The target was a DUF3253 domain-containing protein from Alphaproteobacteria.

Target sequence: MRADAESTILSFVASRPDGTTCPSEVARSLANDHNAPLEWRDYMPAVHEAVDALTARREITLSWKSVVMGERAGPYRISARKQNL

Starting antibody Fv, with heavy and light chains each numbered sequentially: VH: EVQLQESGPSLVKPSQTLSLTCSVTGDSVTNNEQSWIRKFPGNKLEYMGYISKSGRTIYHPSLKSRISITRDTSKNQHYLQLSSVTTEDTATYYCANGLFQYWGEGTLVTVSA VL: DIVLTQSPATLSVTPGDSVSLSCRASQSIDNYLHWYQQKSHESPRLLIKYASQSLSGIPSRFSGSGSGTDFTLSINSVETEDFGMYFCQQLHDKVLTFGGGTKLEIK

Co-folded model of the target and the binder:
Amino acid sequence: MRADAESTILSFVASRPDGTTCPSEVARSLANDHNAPLEWRDYMPAVHEAVDALTARREITLSWKSVVMGERAGPYRISARKQNL
Amino acid sequence: EVQLQESGPSLVKPSQTLSLTCSVTGDSVTNNEQSWIRKFPGNKLEYMGYISKSGRTIYHPSLKSRISITRDTSKNQHYLQLSSVTTEDTATYYCANGLFQYWGEGTLVTVSA
Amino acid sequence: DIVLTQSPATLSVTPGDSVSLSCRASQSIDNYLHWYQQKSHESPRLLIKYASQSLSGIPSRFSGSGSGTDFTLSINSVETEDFGMYFCQQLHDKVLTFGGGTKLEIK
């Protein structure tokens, strides 16, 4: 589950190099892949766990209202890791 | 090839319980969410509720006191029960998967004295 | 409950015309909206998922657009097999709802 969530997150951010993705969008994609689109909220814990793992490895950036955060705390959006900052 | 087929009585008297079966072939009922939808005369669709892969149920609030969705995994079927029916429950009843890509053929249920 | 208002209620067209069907939500549903076709004596058929995503086996003349509260199903060059009912459905809330439908009929 977490490995699927990590690859899904990375696919979303790769498709949106200048944009962001919300965690519910990832959860809904995972839920669709598991034939459970109506229960998509059950996938949120796996998404959060994958986000924490990817953030710890510096593979993604988290933000809220355009303010970058180092660790997930409260609501967030996901973007590609900024290179050449 | 997932296929769904509704079965049950076509005529139910007021105050009785409407009971329908959805038979699923081509996949297990535990691999998909299983939904019930009805279409009233006049082409109005109402989402009634579903049973999740784990067996948890969610119902439309207007039906919550009268509806039960259950399943039997050994028969690969899920069931709709709607109690205390009135003529306003006359509709075509469909079962569908949670992706809404596979629907049964629908079964008309008339509630009449 | 989220109310979906479809307009027009009936749309009379000649084969070959291009048409747009509207679905308006009572509150934002982001892109969590499906479009269905239902012909007489048939079950609903999913045409467009998540506002604009195409599906295998659905003719390319069907397309969807919009987000938030205003959504459109477009049919480019209507064919005779396209006549029937069209419904939108929101999947934003736990309580799923359908629009009232648009009937596409021959002029």

All structures and binding changes described here were computational predictions, and none was checked by measurement.

## Mutant 1: heavy 31, light 32 and 94

Heavy N31Y, light Y32D and light K94M were made in the starting design, the first baseline. Heavy Asn31 had grazed target Asn35, while light Tyr32 and Lys94 lay against target Arg28 and Arg41, respectively. The combination was predicted to impair binding severely, and no reliable complex emerged. Losing the aromatic ring beside Arg28 may have contributed.

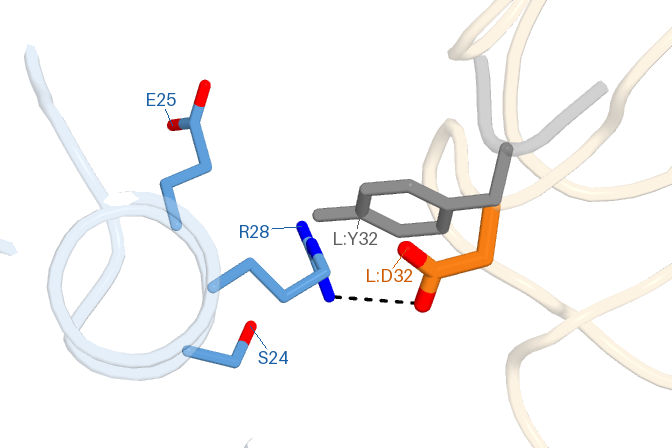
Light Y32D near target Ser24, Glu25 and Arg28, with the old side chain gray, the new one orange and target residues blue. Throughout, dashed lines are the polar contacts of just the one model drawn; a bond that most other predictions lack is treated as absent in the text.

## Mutant 2: heavy 32 and 35, light 96

Heavy N32F and S35R accompanied light L96K. Heavy Asn32 and Ser35 had brushed target Asn35 and Leu38, respectively, and light Leu96 had rested on that same leucine. Predicted binding was greatly impaired, with no dependable binding mode. Placing positive charges around a hydrophobic side chain was a likely cause.

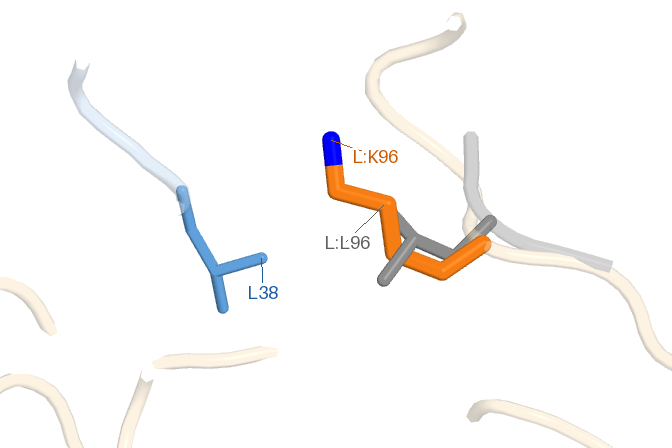
Light L96K beside target Leu38, overlaid on the baseline pose.

## Mutant 3: heavy 32, 33 and 99

This mutant combined heavy N32H, E33I and L99V. Heavy Glu33 had lain along target Ala36, Pro37 and Leu38, hydrogen bonding to the backbone of Leu38 and Glu39. Heavy Asn32 had skimmed target Asn35, and heavy Leu99 had met target Pro37. The substitutions were predicted to impair binding sharply. The antibody could not be placed confidently, perhaps because isoleucine cannot accept glutamate's hydrogen bonds.

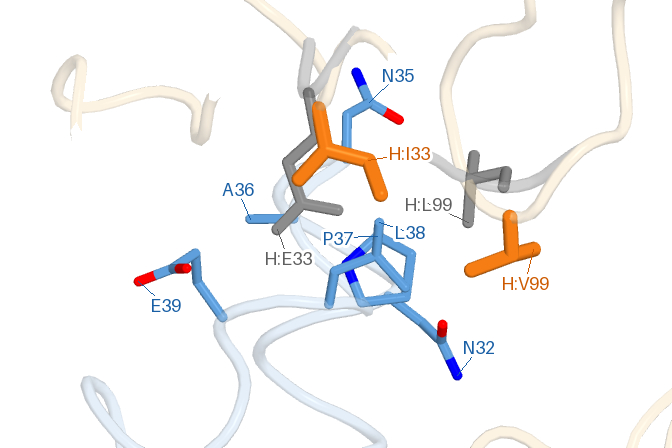
Heavy E33I and L99V on the baseline pose, with target Asn32 and Asn35 through Glu39.

## Mutant 4: heavy 58

Heavy I58N replaced a CDR-H2 isoleucine in marginal contact with target Glu39. It was predicted to improve binding and became the baseline. Asn58 made no lasting target contact, but heavy Glu33 no longer sat close to the like charge of target Glu39. The benefit may therefore have been indirect relief of repulsion.

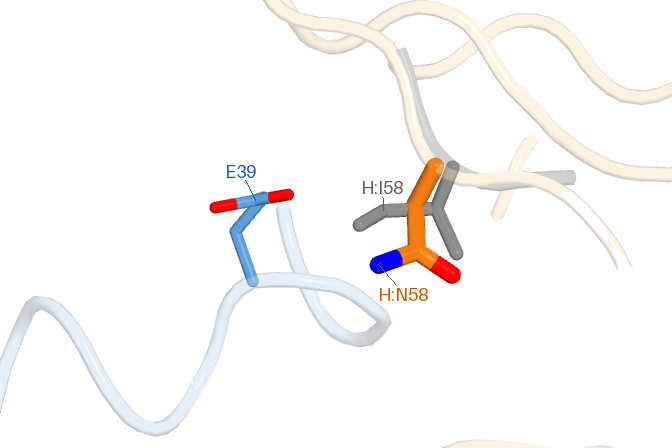
Heavy I58N near target Glu39.

## Mutant 5: heavy 99, light 31 and 91

Heavy L99Q was joined by light N31K and L91I. Heavy Leu99, in CDR-H3, had contacted target Pro37; light Asn31 had no steady partner, and the light Leu91 backbone had hydrogen bonded to target Arg28. Predicted binding improved, and all three substitutions were carried forward.

Heavy Gln99 kept the Pro37 contact and added hydrogen bonds to target Asn35 and to both the side chain and backbone of target Asn32. An amide, being both donor and acceptor, suits such partners. Light Lys31 formed a salt bridge with target Glu25, although near the positive target Arg16, and light Ile91 preserved the backbone bond. The added polar contacts probably helped, but this mutant could not apportion the credit.

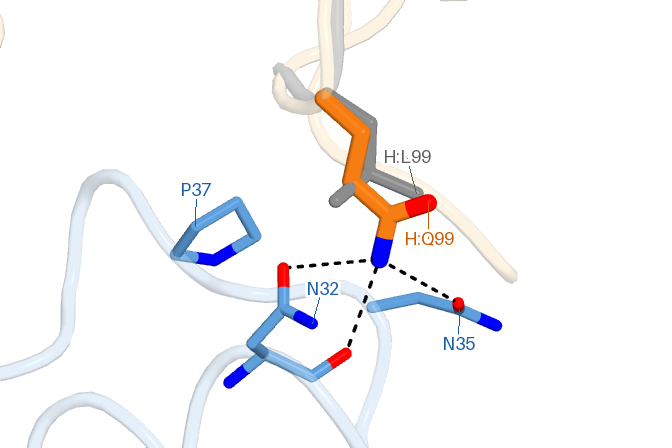
Heavy L99Q with target Asn32, Asn35 and Pro37.

## Mutant 6: heavy 32 and 34, light 50

Heavy N32R and Q34W came with light Y50I. Heavy Asn32 had by now settled against target Asn35, heavy Gln34 had no stable target contact, and light Tyr50 had hydrogen bonded to target Asn32. The set was predicted to improve binding and became the baseline.

Heavy Arg32 stayed against Asn35, neither heavy Trp34 nor light Ile50 engaged the target steadily, and heavy Asn31 lost a backbone hydrogen bond to Asn35. These contacts did not explain the gain.

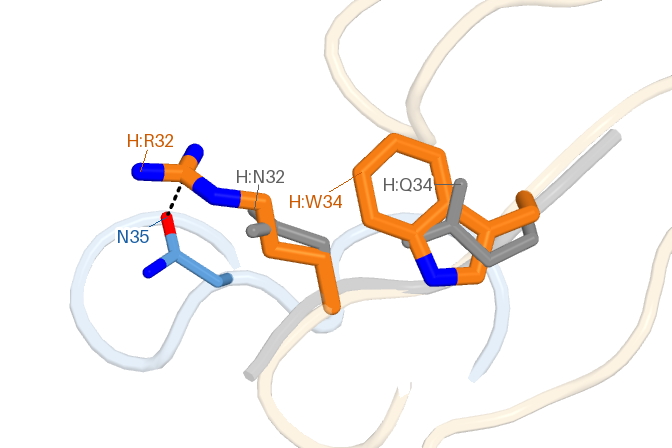
Heavy N32R and Q34W near target Asn35.

## Mutant 7: tyrosine at heavy 99

Heavy Q99Y replaced the glutamine that bonded to target Asn32 and Asn35 and touched Pro37. The prediction was impaired binding. Tyr99 leaned on target Asn32 and Pro37 without those hydrogen bonds, and heavy Phe100 lost contact with target Leu38. New backbone bonds, from heavy Asn31 to target Asn35 and light His92 to target Arg41, apparently did not compensate.

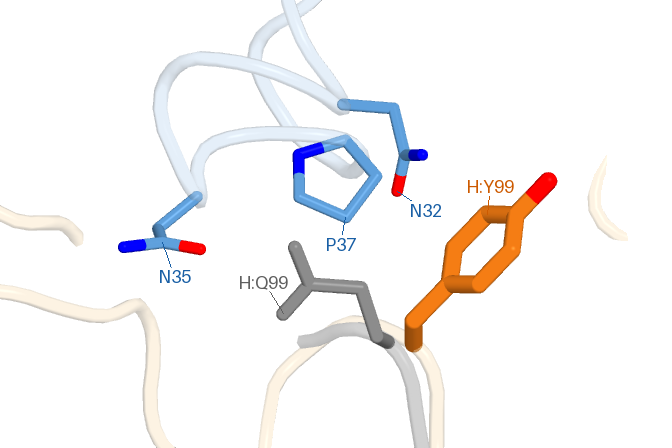
Heavy Q99Y with target Asn32, Asn35 and Pro37.

## Mutant 8: leucine at heavy 99

Heavy Q99L exchanged the same hydrogen-bonding glutamine for the original residue. This reversion was predicted to impair binding. Leu99 offered only packing against target Asn32 and Pro37, although light His92 again gained its bond to target Arg41. As an isolated change, it supported the inference that glutamine had contributed in mutant 5.

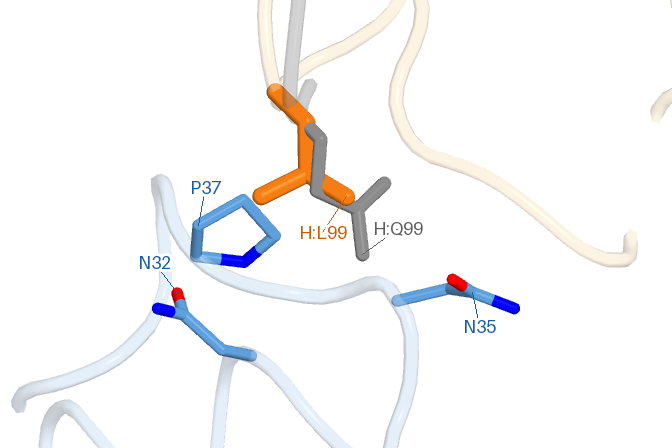
Heavy Q99L with target Asn32, Asn35 and Pro37.

## Mutant 9: heavy 33, light 31 and 49

Heavy E33Y was combined with light K31D and K49S. Heavy Glu33 had held the target backbone at Leu38 and Glu39, light Lys31 had paired with target Glu25, and light Lys49, in the framework, had no regular target contact. A large impairment of binding was predicted, without a credible pose. Plausibly, tyrosine disrupted the backbone bonds while aspartate repelled Glu25.

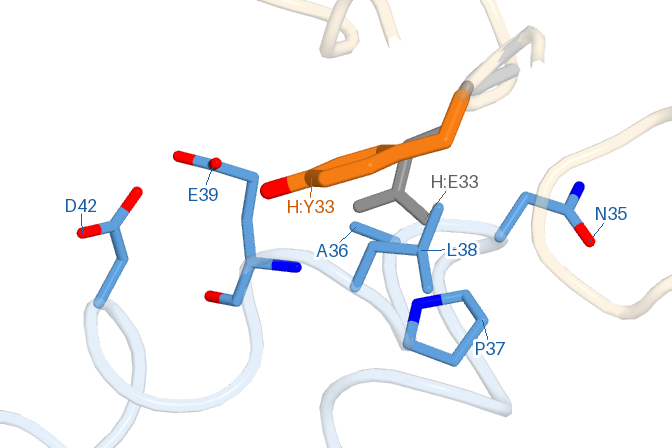
Heavy E33Y on the baseline pose, with target Asn35 through Glu39 and Asp42.

## Mutant 10: heavy 31 and 32, light 32

The substitutions were heavy N31Y and R32K with light Y32W. Heavy Asn31 had touched target Asn35 lightly and heavy Arg32 more fully, while light Tyr32 had lain against target Arg28. Together they were predicted to impair binding. Those contacts persisted, light Trp32 and Lys31 gained packing against target Glu25, and light His92 bonded to target Arg41, so the contacts left the decline unexplained.

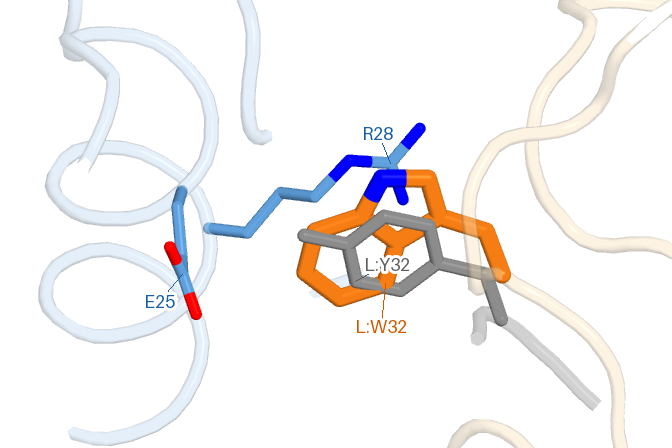
Light Y32W beside target Glu25 and Arg28.

## Mutant 11: heavy 53 and 98, light 31

Heavy K53Q and G98V accompanied light K31Q. Heavy Lys53 had bonded to the target His34 backbone, heavy Gly98 had grazed target Pro37 and Leu38, and light Lys31 had paired with target Glu25. Binding was predicted to be strongly impaired.

Heavy Gln53 kept its bond, but light Gln31 reduced the salt bridge to a hydrogen bond. Heavy Val98 pressed against Pro37 and Leu38, while heavy Glu33, Gln99 and Phe100 lost contacts with target Pro37, Asn35 and Leu38, respectively. Glu33 also gained a backbone bond to Asn35 and again approached target Glu39. Crowding by valine and poorer charge pairing were both possible causes.

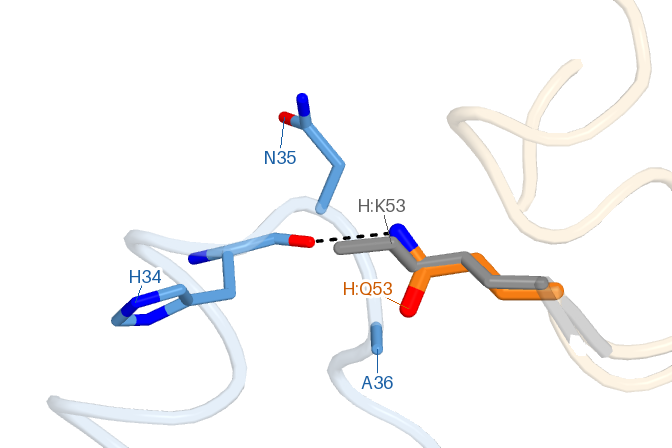
Heavy K53Q near target His34, Asn35 and Ala36.

## Mutant 12: heavy 35 and 98, light 49

Heavy S35F and G98M were made with light K49T. Both heavy residues had just reached target Leu38, and Gly98 also Pro37; light Lys49 had no steady partner. This mutant was predicted to impair binding greatly and gave no trustworthy complex. The larger side chains may have filled space needed by Leu38.

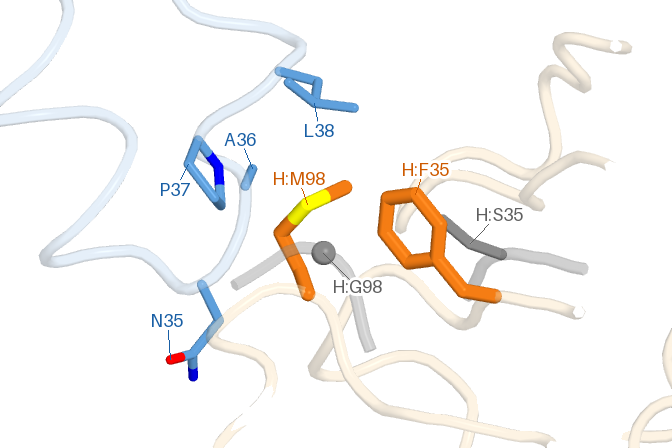
Heavy G98M and S35F with target Asn35 through Leu38.

## Mutant 13: glutamate at heavy 99

Heavy Q99E put a carboxylate in place of the amide bonded to target Asn32 and Asn35. Impaired binding was predicted. Glu99 retained only the target Pro37 contact, although heavy Asn31 and light His92 gained backbone bonds. Glutamate resembles glutamine in shape but lacks its donor group, suggesting that the amide's hydrogen bonding mattered more than its size.

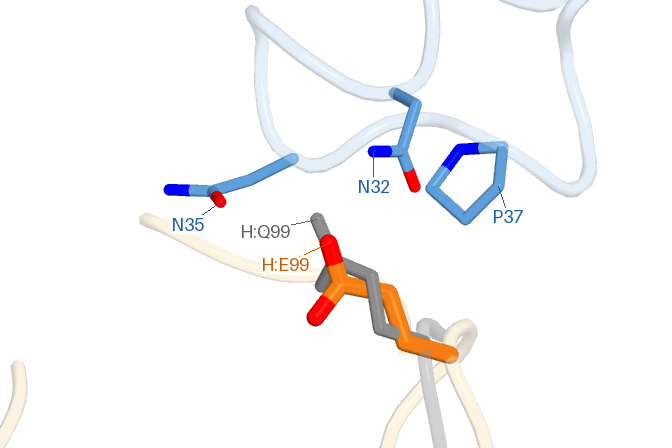
Heavy Q99E with target Asn32, Asn35 and Pro37.

## Mutant 14: heavy 35, light 32 and 94

Heavy S35R, light Y32E and light K94D altered residues that had, respectively, brushed target Leu38 and rested on target Arg28 and Arg41. They were predicted to impair binding severely, leaving the pose uncertain. Any attraction to the target arginines was perhaps outweighed by lost packing or by a bulky charge beside Leu38.

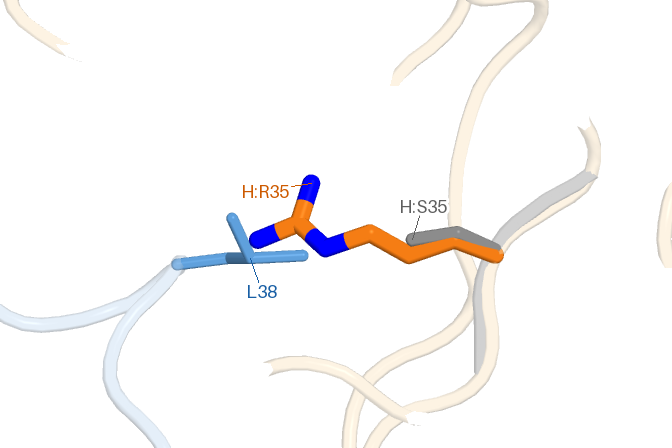
Heavy S35R beside target Leu38, overlaid on the baseline pose.

## Mutant 15: heavy 35, 52 and 56

Heavy S35Y, S52Y and R56K came together. Ser35 had skimmed target Leu38, Ser52 had contacted target Glu39, and Arg56 had formed salt bridges with target Glu39 and Asp42. Predicted binding was sharply impaired, and no convincing arrangement was found. The tyrosines may have crowded the interface, and lysine spans neighbouring carboxylates less readily than arginine.

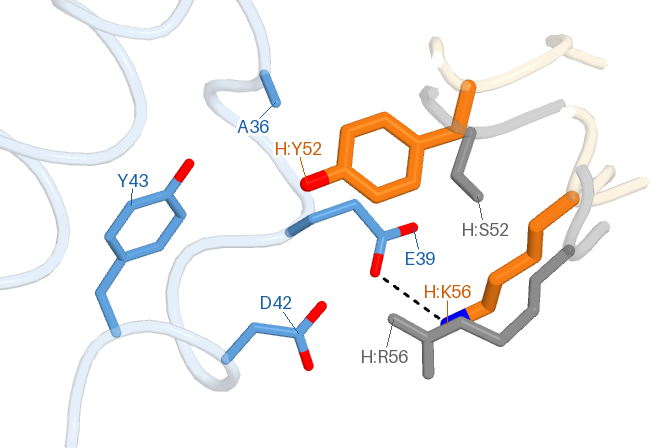
Heavy S52Y and R56K with target Ala36, Glu39, Asp42 and Tyr43.

## Mutant 16: heavy 32 and 33, light 31

Heavy R32F and E33F were combined with light K31S. The old residues had engaged target Asn35, the Ala36 to Glu39 loop, and Glu25, respectively. The set was predicted to impair binding greatly, with no reliable pose. The same had happened whenever heavy Glu33 was replaced, implicating its bonds to the target backbone, though it was never changed alone.

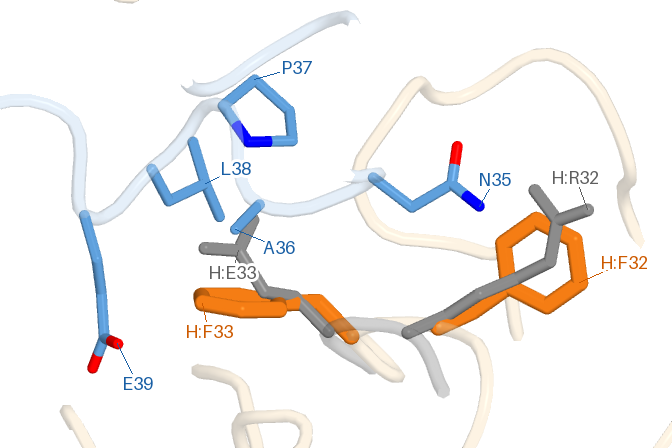
Heavy E33F and R32F with target Asn35 through Glu39.

## Mutant 17: light 93

Light D93N neutralized a CDR-L3 aspartate that only just reached target Arg41. Binding was predicted to be essentially unchanged, and the baseline was kept. Asn93 made the same glancing contact, suggesting that charge mattered little here.

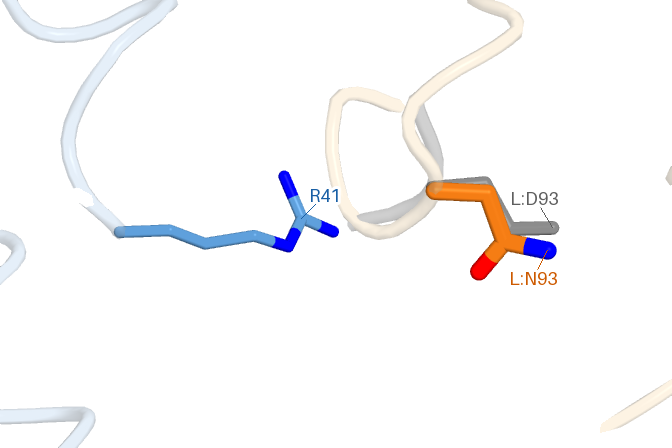
Light D93N near target Arg41.

## Mutant 18: heavy 53 and 98, light 93

Heavy K53R and G98H joined light D93N. Heavy Lys53 had bonded to the target His34 backbone; heavy Gly98 had grazed target Pro37 and Leu38, and light Asp93 target Arg41. A severe impairment of binding was predicted. The pose changed, with heavy Arg53 against target Asp42 and Tyr43, heavy His98 hydrogen bonded to target Asn35, and light Asn93 disengaged. Since D93N alone was neutral, the heavy substitutions were the likelier cause.

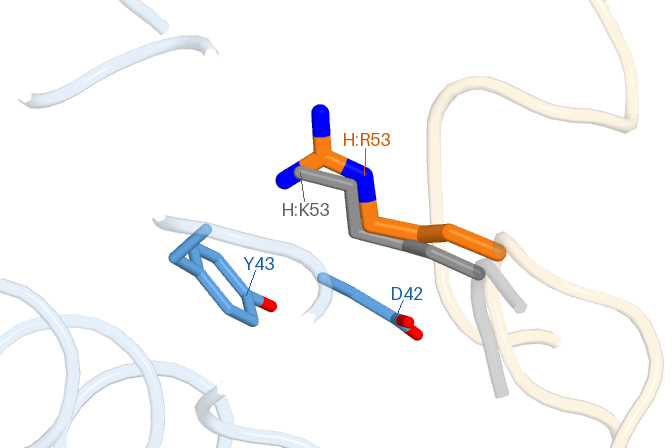
Heavy K53R with target Asp42 and Tyr43, the baseline antibody overlaid on the new pose.

## The resulting design

Mutant 6 was the best overall and was predicted to improve binding greatly over the start. It carried heavy N32R, Q34W, I58N and L99Q, and light N31K, Y50I and L91I.

Final sequence: VH: EVQLQESGPSLVKPSQTLSLTCSVTGDSVTNREWSWIRKFPGNKLEYMGYISKSGRTNYHPSLKSRISITRDTSKNQHYLQLSSVTTEDTATYYCANGQFQYWGEGTLVTVSA VL: DIVLTQSPATLSVTPGDSVSLSCRASQSIDKYLHWYQQKSHESPRLLIKIASQSLSGIPSRFSGSGSGTDFTLSINSVETEDFGMYFCQQIHDKVLTFGGGTKLEIK

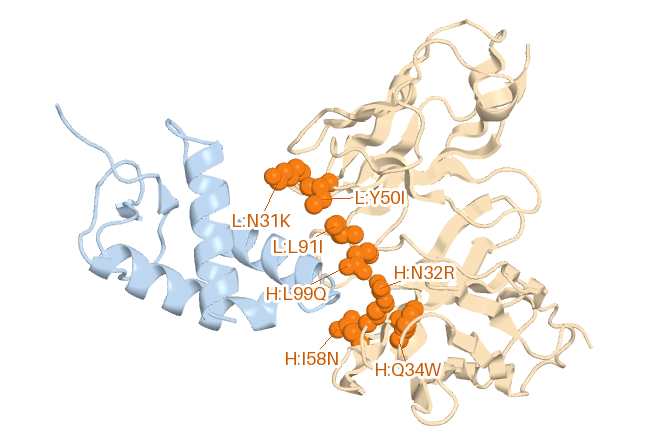
The final complex, with the target pale blue, the antibody pale orange and side chains that differ from the start as orange spheres.

## What the predictions favored

The predictions favored a close polar fit around the target loop from Asn35 to Glu39. Single substitutions supported asparagine at heavy 58 and glutamine at heavy 99, where the amide bonded to target Asn32 and Asn35 and outperformed leucine, tyrosine and glutamate.

Contacts and combined substitutions pointed less directly to glutamate at heavy 33 for the loop backbone, arginine at heavy 56 for target Glu39 and Asp42, and lysine at light 31 for target Glu25. Heavy Tyr50 and Phe100 supplied aromatic surfaces for target Leu38, and heavy Lys53 held the target His34 backbone. Light Tyr32 and the backbone of light 91 and 92 received target Arg28, while light Lys94 met target Arg41.

The changes to avoid were replacing heavy Glu33, enlarging heavy Ser35 or Gly98, and putting an acid at light 32. Although none was tested alone, every mutant containing one was predicted to bind far less well.